The target is a DUF6455 domain-containing protein from Rhodobacterales.

Target sequence: MTHMTLPRPGEACLMHGMAERIGADVERAALQGEISDGERADMVARCAQCTCHDACILWMLEHQGPQEAPPAYCLNTQELLYLRAVQRDLRAE

Starting minibinder: MSREEIVRAIARLIEKVLEIIEAEAEAEDRETLLRYLEELAEEEGGDGAAIVRKVIEMIRNAPPSESGEELRMLIFDAAFKEAREMLEEAD

The two are predicted to dock like this:
Amino acid sequence: MTHMTLPRPGEACLMHGMAERIGADVERAALQGEISDGERADMVARCAQCTCHDACILWMLEHQGPQEAPPAYCLNTQELLYLRAVQRDLRAE
Amino acid sequence: MSREEIVRAIARLIEKVLEIIEAEAEAEDRETLLRYLEELAEEEGGDGAAIVRKVIEMIRNAPPSESGEELRMLIFDAAFKEAREMLEEAD
Repeated sequence: MTHMTLPRPGEACLMHGMAERIGADVERAALQGEISDGERADMVARCAQCTCHDACILWMLEHQGPQEAPPAYCLNTQELLYLRAVQRDLRAE
Repeated sequence: MSREEIVRAIARLIEKVLEIIEAEAEAEDRETLLRYLEELAEEEGGDGAAIVRKVIEMIRNAPPSESGEELRMLIFDAAFKEAREMLEEAD
């Protein structure tokens, strides 16, 4: 059993908070098979590699509603924006 | 206290909540999470304690069926919601 990529406090929580502010629902996507468990784990691992957790928390305190993009340092930017676009297309149907 | 100082104090409190969530990941036990959060509330005092006590109340009211990951995300969301309300009152 590979239990990879979660050595840091609350990285899954930080990823979740950023996704909500971007308008992407990563947990739902994983449940519905739109992303694999491995892809979700990779997104959490990017938060574990991130050196900007303080800035991330401050940003999330100041921004609550849908934002056009994550802060520039966010390593999950491409994945979050891609997932949001996919989910918006599904809702339009 | 300036708004910037308030925001930074709240961010440090959020970091402490995240540390508690990580420290008890293997416990998967609400009683342990609540005990550490109550200790944090006693340490913080004032407005910080109010945020933490609201989180404690939310955890106590959460359905027993919530998984460890879902519960941790609820704690995180509750902490940010209370912190946001605190900032709005400071404005």

Every structure and binding outcome here is a computed prediction, with no experimental affinity measurement behind it.

## Trial 1: Position 3

R3P left predicted binding about the same. On the binder's first helix, R3 had formed a salt bridge with target E62, whereas proline made no lasting contact. The bridge therefore appeared dispensable, and the starting sequence remained the working design.

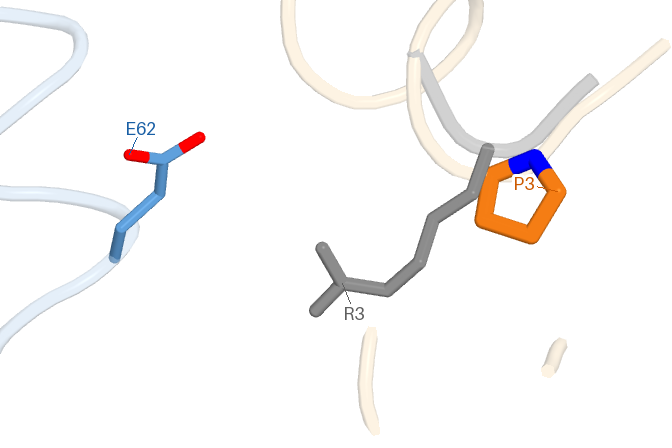
R3P near target E62, with the old side chain in gray, the new one in orange and target residues in blue. In every panel, a dashed line is a polar contact in that particular model; some don't hold up in repeat predictions, and the text doesn't count them.

## Trial 2: Positions 19, 76 and 80

E19D+F76M+F80L was predicted to bind far more weakly, and the variant could not be placed reliably. E19 had made no stable contact, but on the binder's fourth helix F76 had rested against target C13 and L14, and F80 against I57, M60 and L61. Losing both rings may have thinned this hydrophobic contact, though no change was isolated.

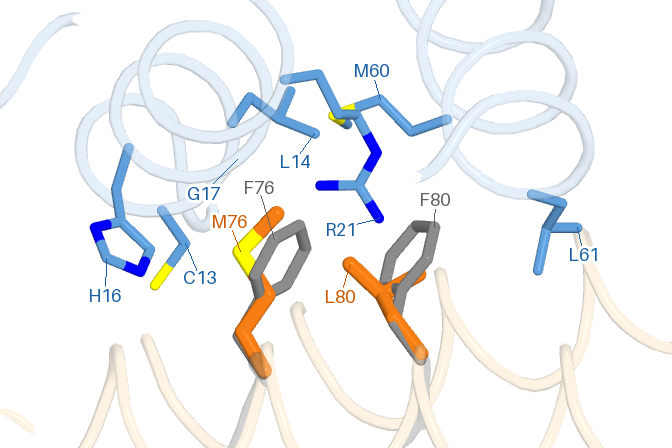
F76M and F80L overlaid on the earlier pose, near target C13, L14, M60 and L61.

## Trial 3: Position 73

M73S was predicted to diminish binding. Methionine had reached from the fourth helix to target A12 and H16, while serine only grazed C13. Binder D77 also lost its hydrogen bond to target H16. Serine was probably too short to cover this surface.

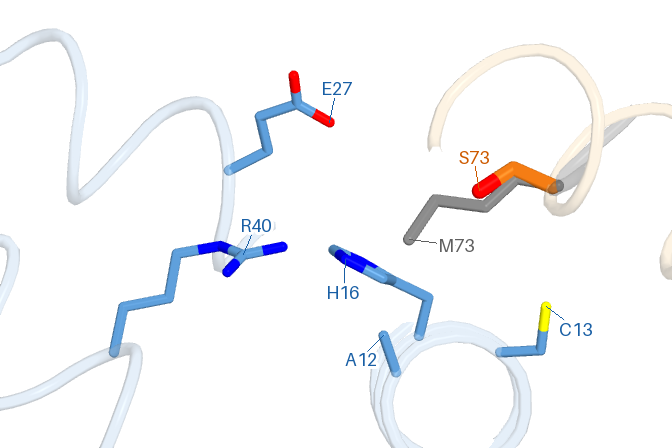
M73S beside target A12, C13 and H16.

## Trial 4: Position 22

E22L gave a poorer predicted binder. Leucine lay against target R8 and P9, as glutamate had, and binder V7 gained contact with target L61. These contacts do not explain the decline, although a negative charge may be useful near the arginine.

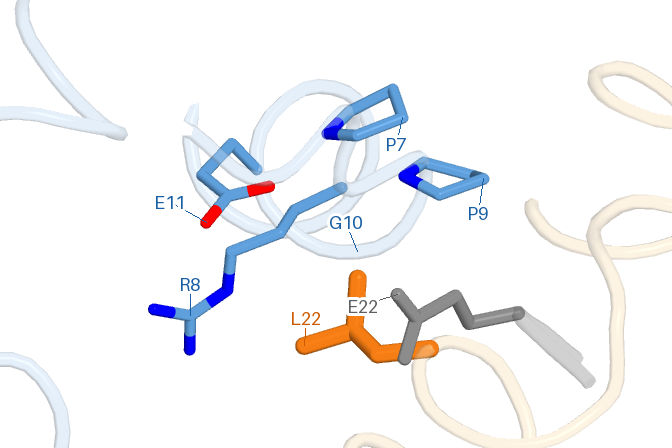
E22L beside target R8 and P9.

## Trial 5: Positions 22 and 73

With E22L+M73N, the design was predicted to bind more weakly. L22 again met target R8 and P9. N73 kept contact with target H16 and hydrogen-bonded to E27, but no longer reached A12, and binder E69 came close to the like-charged target E27. Since E22L was unfavorable alone, the asparagine's own effect remained unclear.

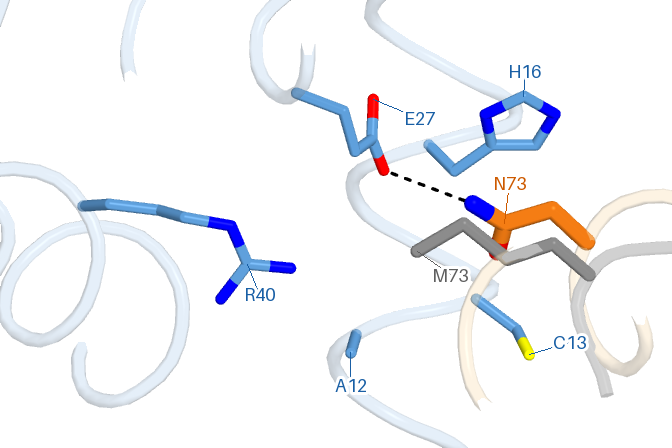
M73N among target A12, H16 and E27.

## Trial 6: Position 73

M73D was predicted to diminish binding, and its placement on the target was uncertain. Aspartate probably could not reproduce methionine's contact with target A12 and H16, and it would bring a negative charge near target E27.

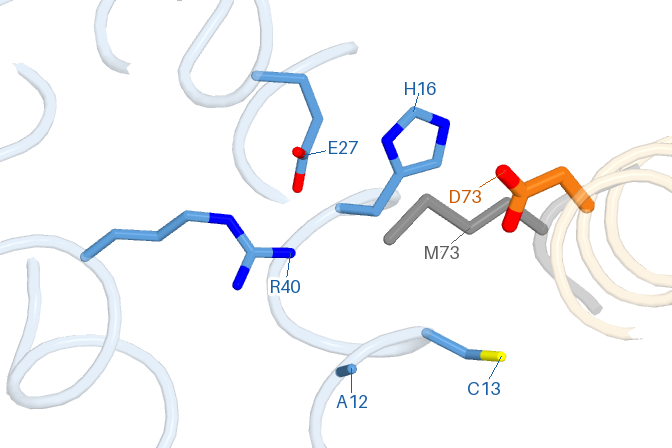
M73D near target A12, H16 and E27.

## Trial 7: Position 11

A11V was predicted to bind more tightly and became the working design. On the first helix, alanine had touched only target L58, while valine reached I57 as well. Its added methyl groups likely filled space against this hydrophobic patch. Binder L18, I21 and L87 gained contacts with target G10, P9 and L61, respectively, although the R3 salt bridge and binder E15's contact with target I57 disappeared.

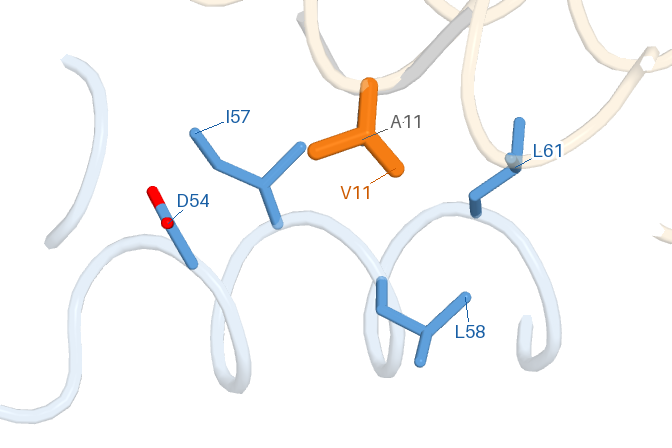
A11V against target I57 and L58.

## Trial 8: Positions 25, 62 and 84

A25G+A62L+R84A made a poorer predicted binder. G25 gave up alanine's contact with target P9, binder loop position 62 stayed clear of the target, and A84 still touched target Q64. Binder I21 also left target P9, and E22 lost a hydrogen bond to the backbone of target G10. Glycine may have loosened the end of the first helix, but it was not tested alone.

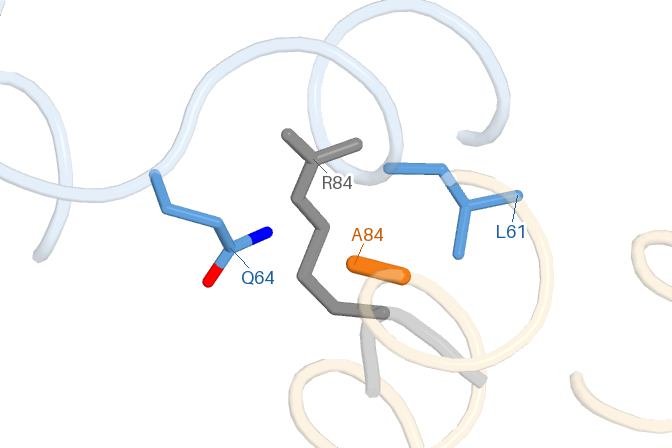
R84A near target L61 and Q64.

## Trial 9: Positions 80 and 83

Predicted binding was much weaker with F80Y+A83R, and no dependable arrangement of the complex emerged. F80 had covered target I57, M60 and L61, while A83 had just brushed L61. A new hydroxyl or a long, charged side chain could each be hard to accommodate against these nonpolar residues.

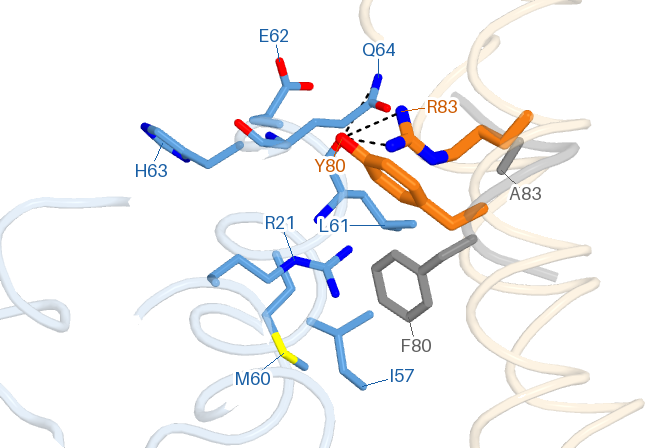
F80Y and A83R near target I57, M60 and L61.

## Trial 10: Positions 18, 77 and 83

L18I+D77N+A83F was predicted to diminish binding. I18 retained leucine's contacts with target G10, L14 and I57, and F83, like alanine, scarcely reached L61. N77 removed a like-charge pairing with target E20 but lost the hydrogen bond to H16. Binder E22 also lost its bond to the target G10 backbone, and binder M73 left target A12 and E27. These losses may have outweighed new contacts along the first helix.

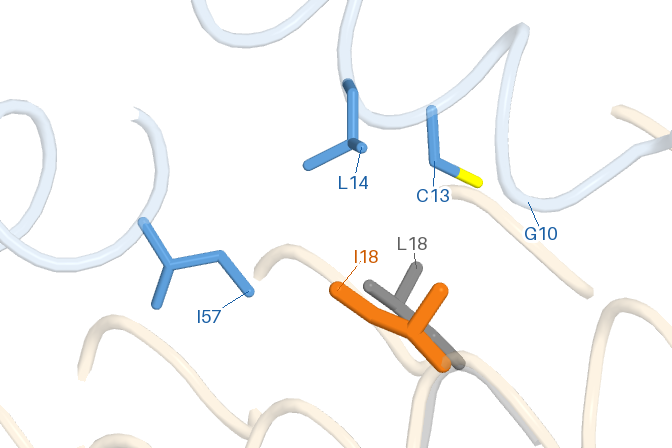
L18I beside target G10, L14 and I57.

## Trial 11: Positions 18 and 87

L18H+L87F yielded a far poorer predicted binder, with no trustworthy binding geometry. L18 had nestled against target G10, L14 and I57, and L87 against L61. Histidine's polar ring may have suited the first site badly, though the bulkier F87 could also have contributed.

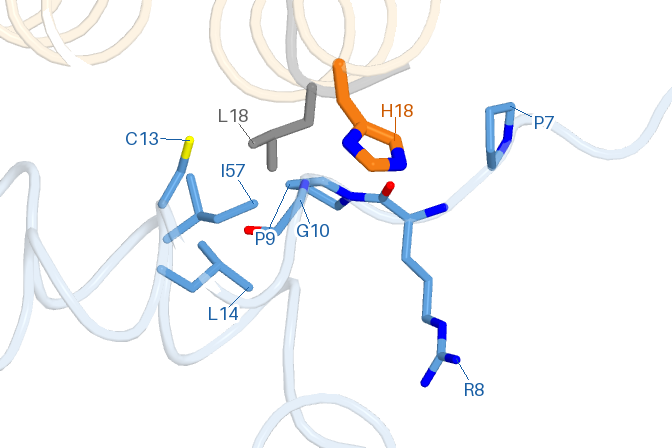
L18H near target G10, L14 and I57.

## Trial 12: Positions 10, 72 and 87

I10M+R72K+L87A made little difference to predicted binding and was not kept. K72 preserved arginine's contact with target P9. M10 touched target L61 more lightly than isoleucine had, and A87 no longer reached it, suggesting that these two contacts were of secondary importance.

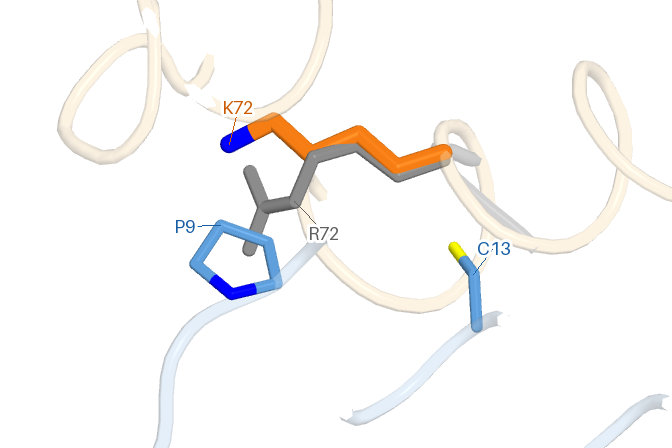
R72K beside target P9 and C13.

## Trial 13: Position 22

E22F was predicted to diminish binding sharply. In the working design, E22 formed a salt bridge with target R8 and hydrogen bonds to the backbone of G10 and E11. Phenylalanine lay against target G10 and C13 but could supply neither kind of bond. Together with E22L, this suggested that the site rewarded a carboxylate more than hydrophobic bulk.

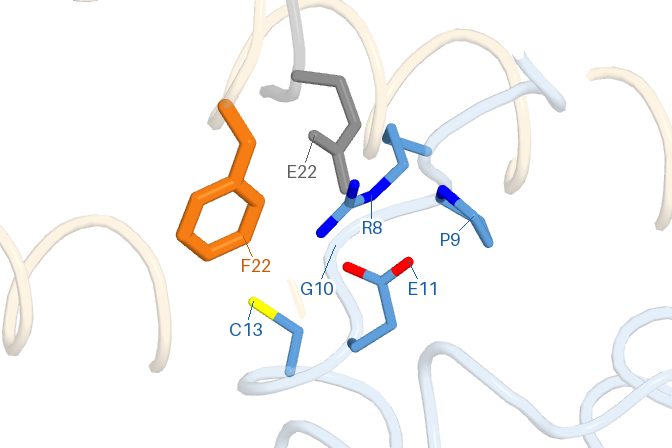
E22F near target R8, G10, E11 and C13.

## Trial 14: Positions 14 and 22

The I14A+E22P variant was predicted to bind much more weakly and could not be positioned with confidence. Alanine shortened a side chain that had met target I57. Proline removed the carboxylate that had engaged target R8, G10 and E11, and may also have distorted the first helix. Either change could have been costly.

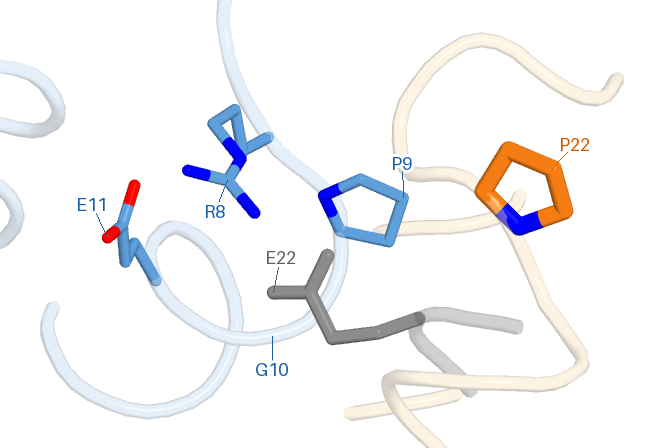
E22P superimposed on the earlier pose, near target R8, G10 and E11.

## Trial 15: Position 87

With L87I, predicted binding was essentially unchanged, so the working design stood. Isoleucine met target L61 as leucine had, and binder I14 gained a contact there too. The site seemed indifferent to the branching of these similar side chains.

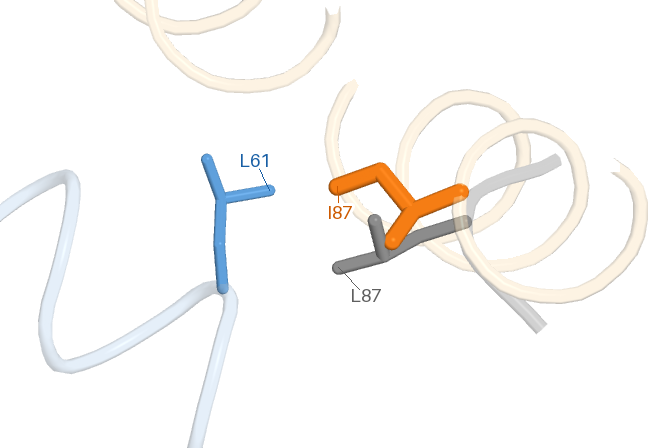
L87I against target L61.

## Trial 16: Positions 15 and 80

E15S+F80I was predicted to boost binding, and both changes entered the working design. E15 had placed a negative charge near target D54, whereas the neutral serine lightly touched I57. I80 kept only target L61 of phenylalanine's partners. Binder V11 gained contact with target D54, and binder E69 replaced D77 in hydrogen bonding to target H16. Relief of repulsion was a plausible cause, but neither change was isolated.

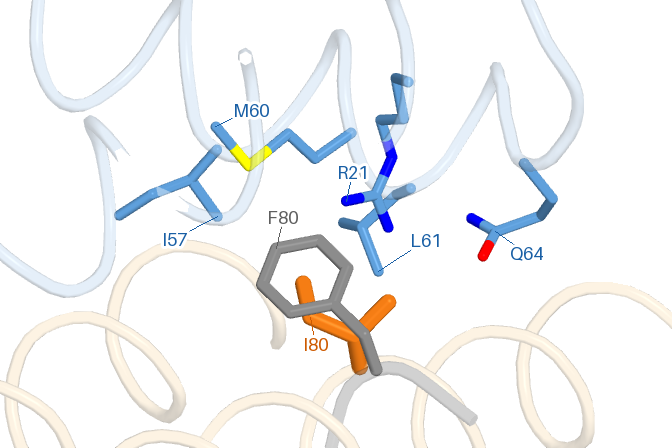
F80I near target I57, M60 and L61.

## Trial 17: Positions 14, 77 and 87

I14M+D77E+L87G produced a much poorer predicted binder. M14 kept target I57 but lost L61. E77 exchanged a like-charge approach to target E20 for a salt bridge with R21, while position 87 had no lasting contact before or after. The bridge evidently did not compensate, perhaps for a poorer fit at position 14 or a glycine-weakened helix.

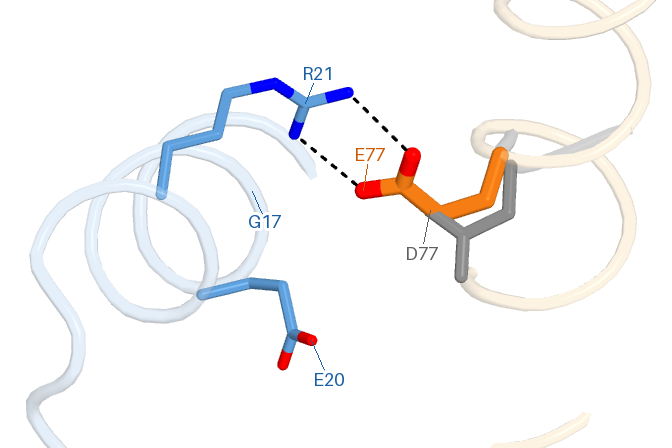
D77E near target E20 and R21.

## Trial 18: Positions 14, 72 and 76

I14R+R72E+F76I was predicted to bind far more weakly, leaving the binder's position unresolved. I14 had contacted target I57 and L61, F76 had covered C13, L14 and M60, and R72 had only skimmed C13. Burying a charge at position 14 and removing the ring at 76 were both plausible causes.

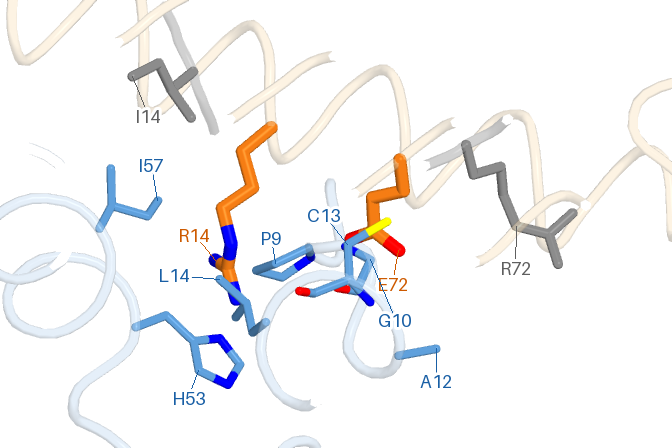
I14R and R72E laid onto the earlier pose, near target C13, L14 and I57.

## Trial 19: Positions 28, 72 and 73

E28D+R72S+M73Y gave a better predicted binder, and all three changes were kept. Loop position 28 remained out of contact, and S72 grazed target C13 as arginine had. M73 had touched target C13 and H16; tyrosine extended this to A12 and E27 and hydrogen-bonded to E27 and R40. Binder D77 took back the bond to target H16 from binder E69, which now touched target L6. A broad ring with a polar tip seemed well matched to this mixed surface, although M73Y was not tested alone.

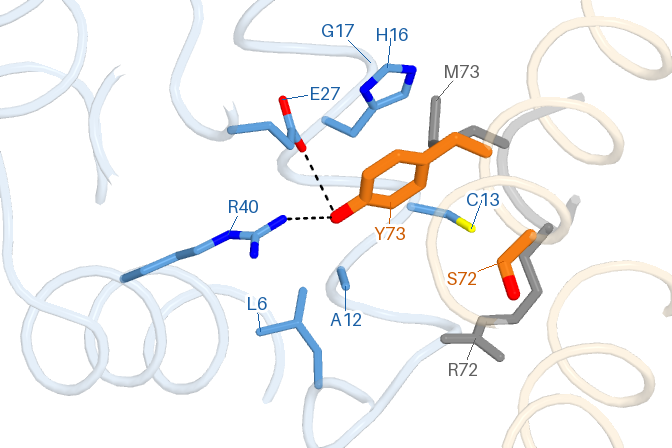
M73Y and R72S near target A12, C13, H16, E27 and R40.

## The resulting design

The best design combined A11V+E15S+E28D+R72S+M73Y+F80I. It was predicted to bind far more tightly than the starting design, with a confidently modelled interface.

Final sequence: MSREEIVRAIVRLISKVLEIIEAEAEADDRETLLRYLEELAEEEGGDGAAIVRKVIEMIRNAPPSESGEELSYLIFDAAIKEAREMLEEAD

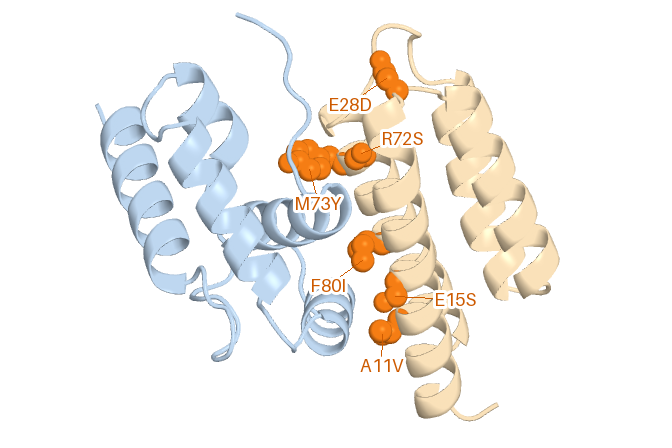
The final complex, with the target in pale blue, the binder in pale orange and side chains that differ from the start as orange spheres.

## What the target wants

The predictions favor hydrophobic side chains along the binder's first and fourth helices. Binder V11, I14 and I80 covered the patch formed by target I57, L58 and L61, while binder L18 and F76 covered target C13 and L14. Valine outperformed alanine at position 11, and position 80 did not require a ring.

Around this core, they favor glutamate at binder position 22, beside target R8 and the G10 backbone. The best design also had a small, neutral serine at 15, hydrogen-bonded to target D54, and tyrosine at 73, reaching target H16, E27 and R40. Binder positions 3, 10, 72 and 87 allowed some variation.

The predictions argue against hydrophobic replacements at 22 and short polar residues at 73. Less certainly, because the changes came in groups, they discourage replacing I14, L18 or F76, adding polar groups to the hydrophobic core, and putting glycine or proline within the contacting helices.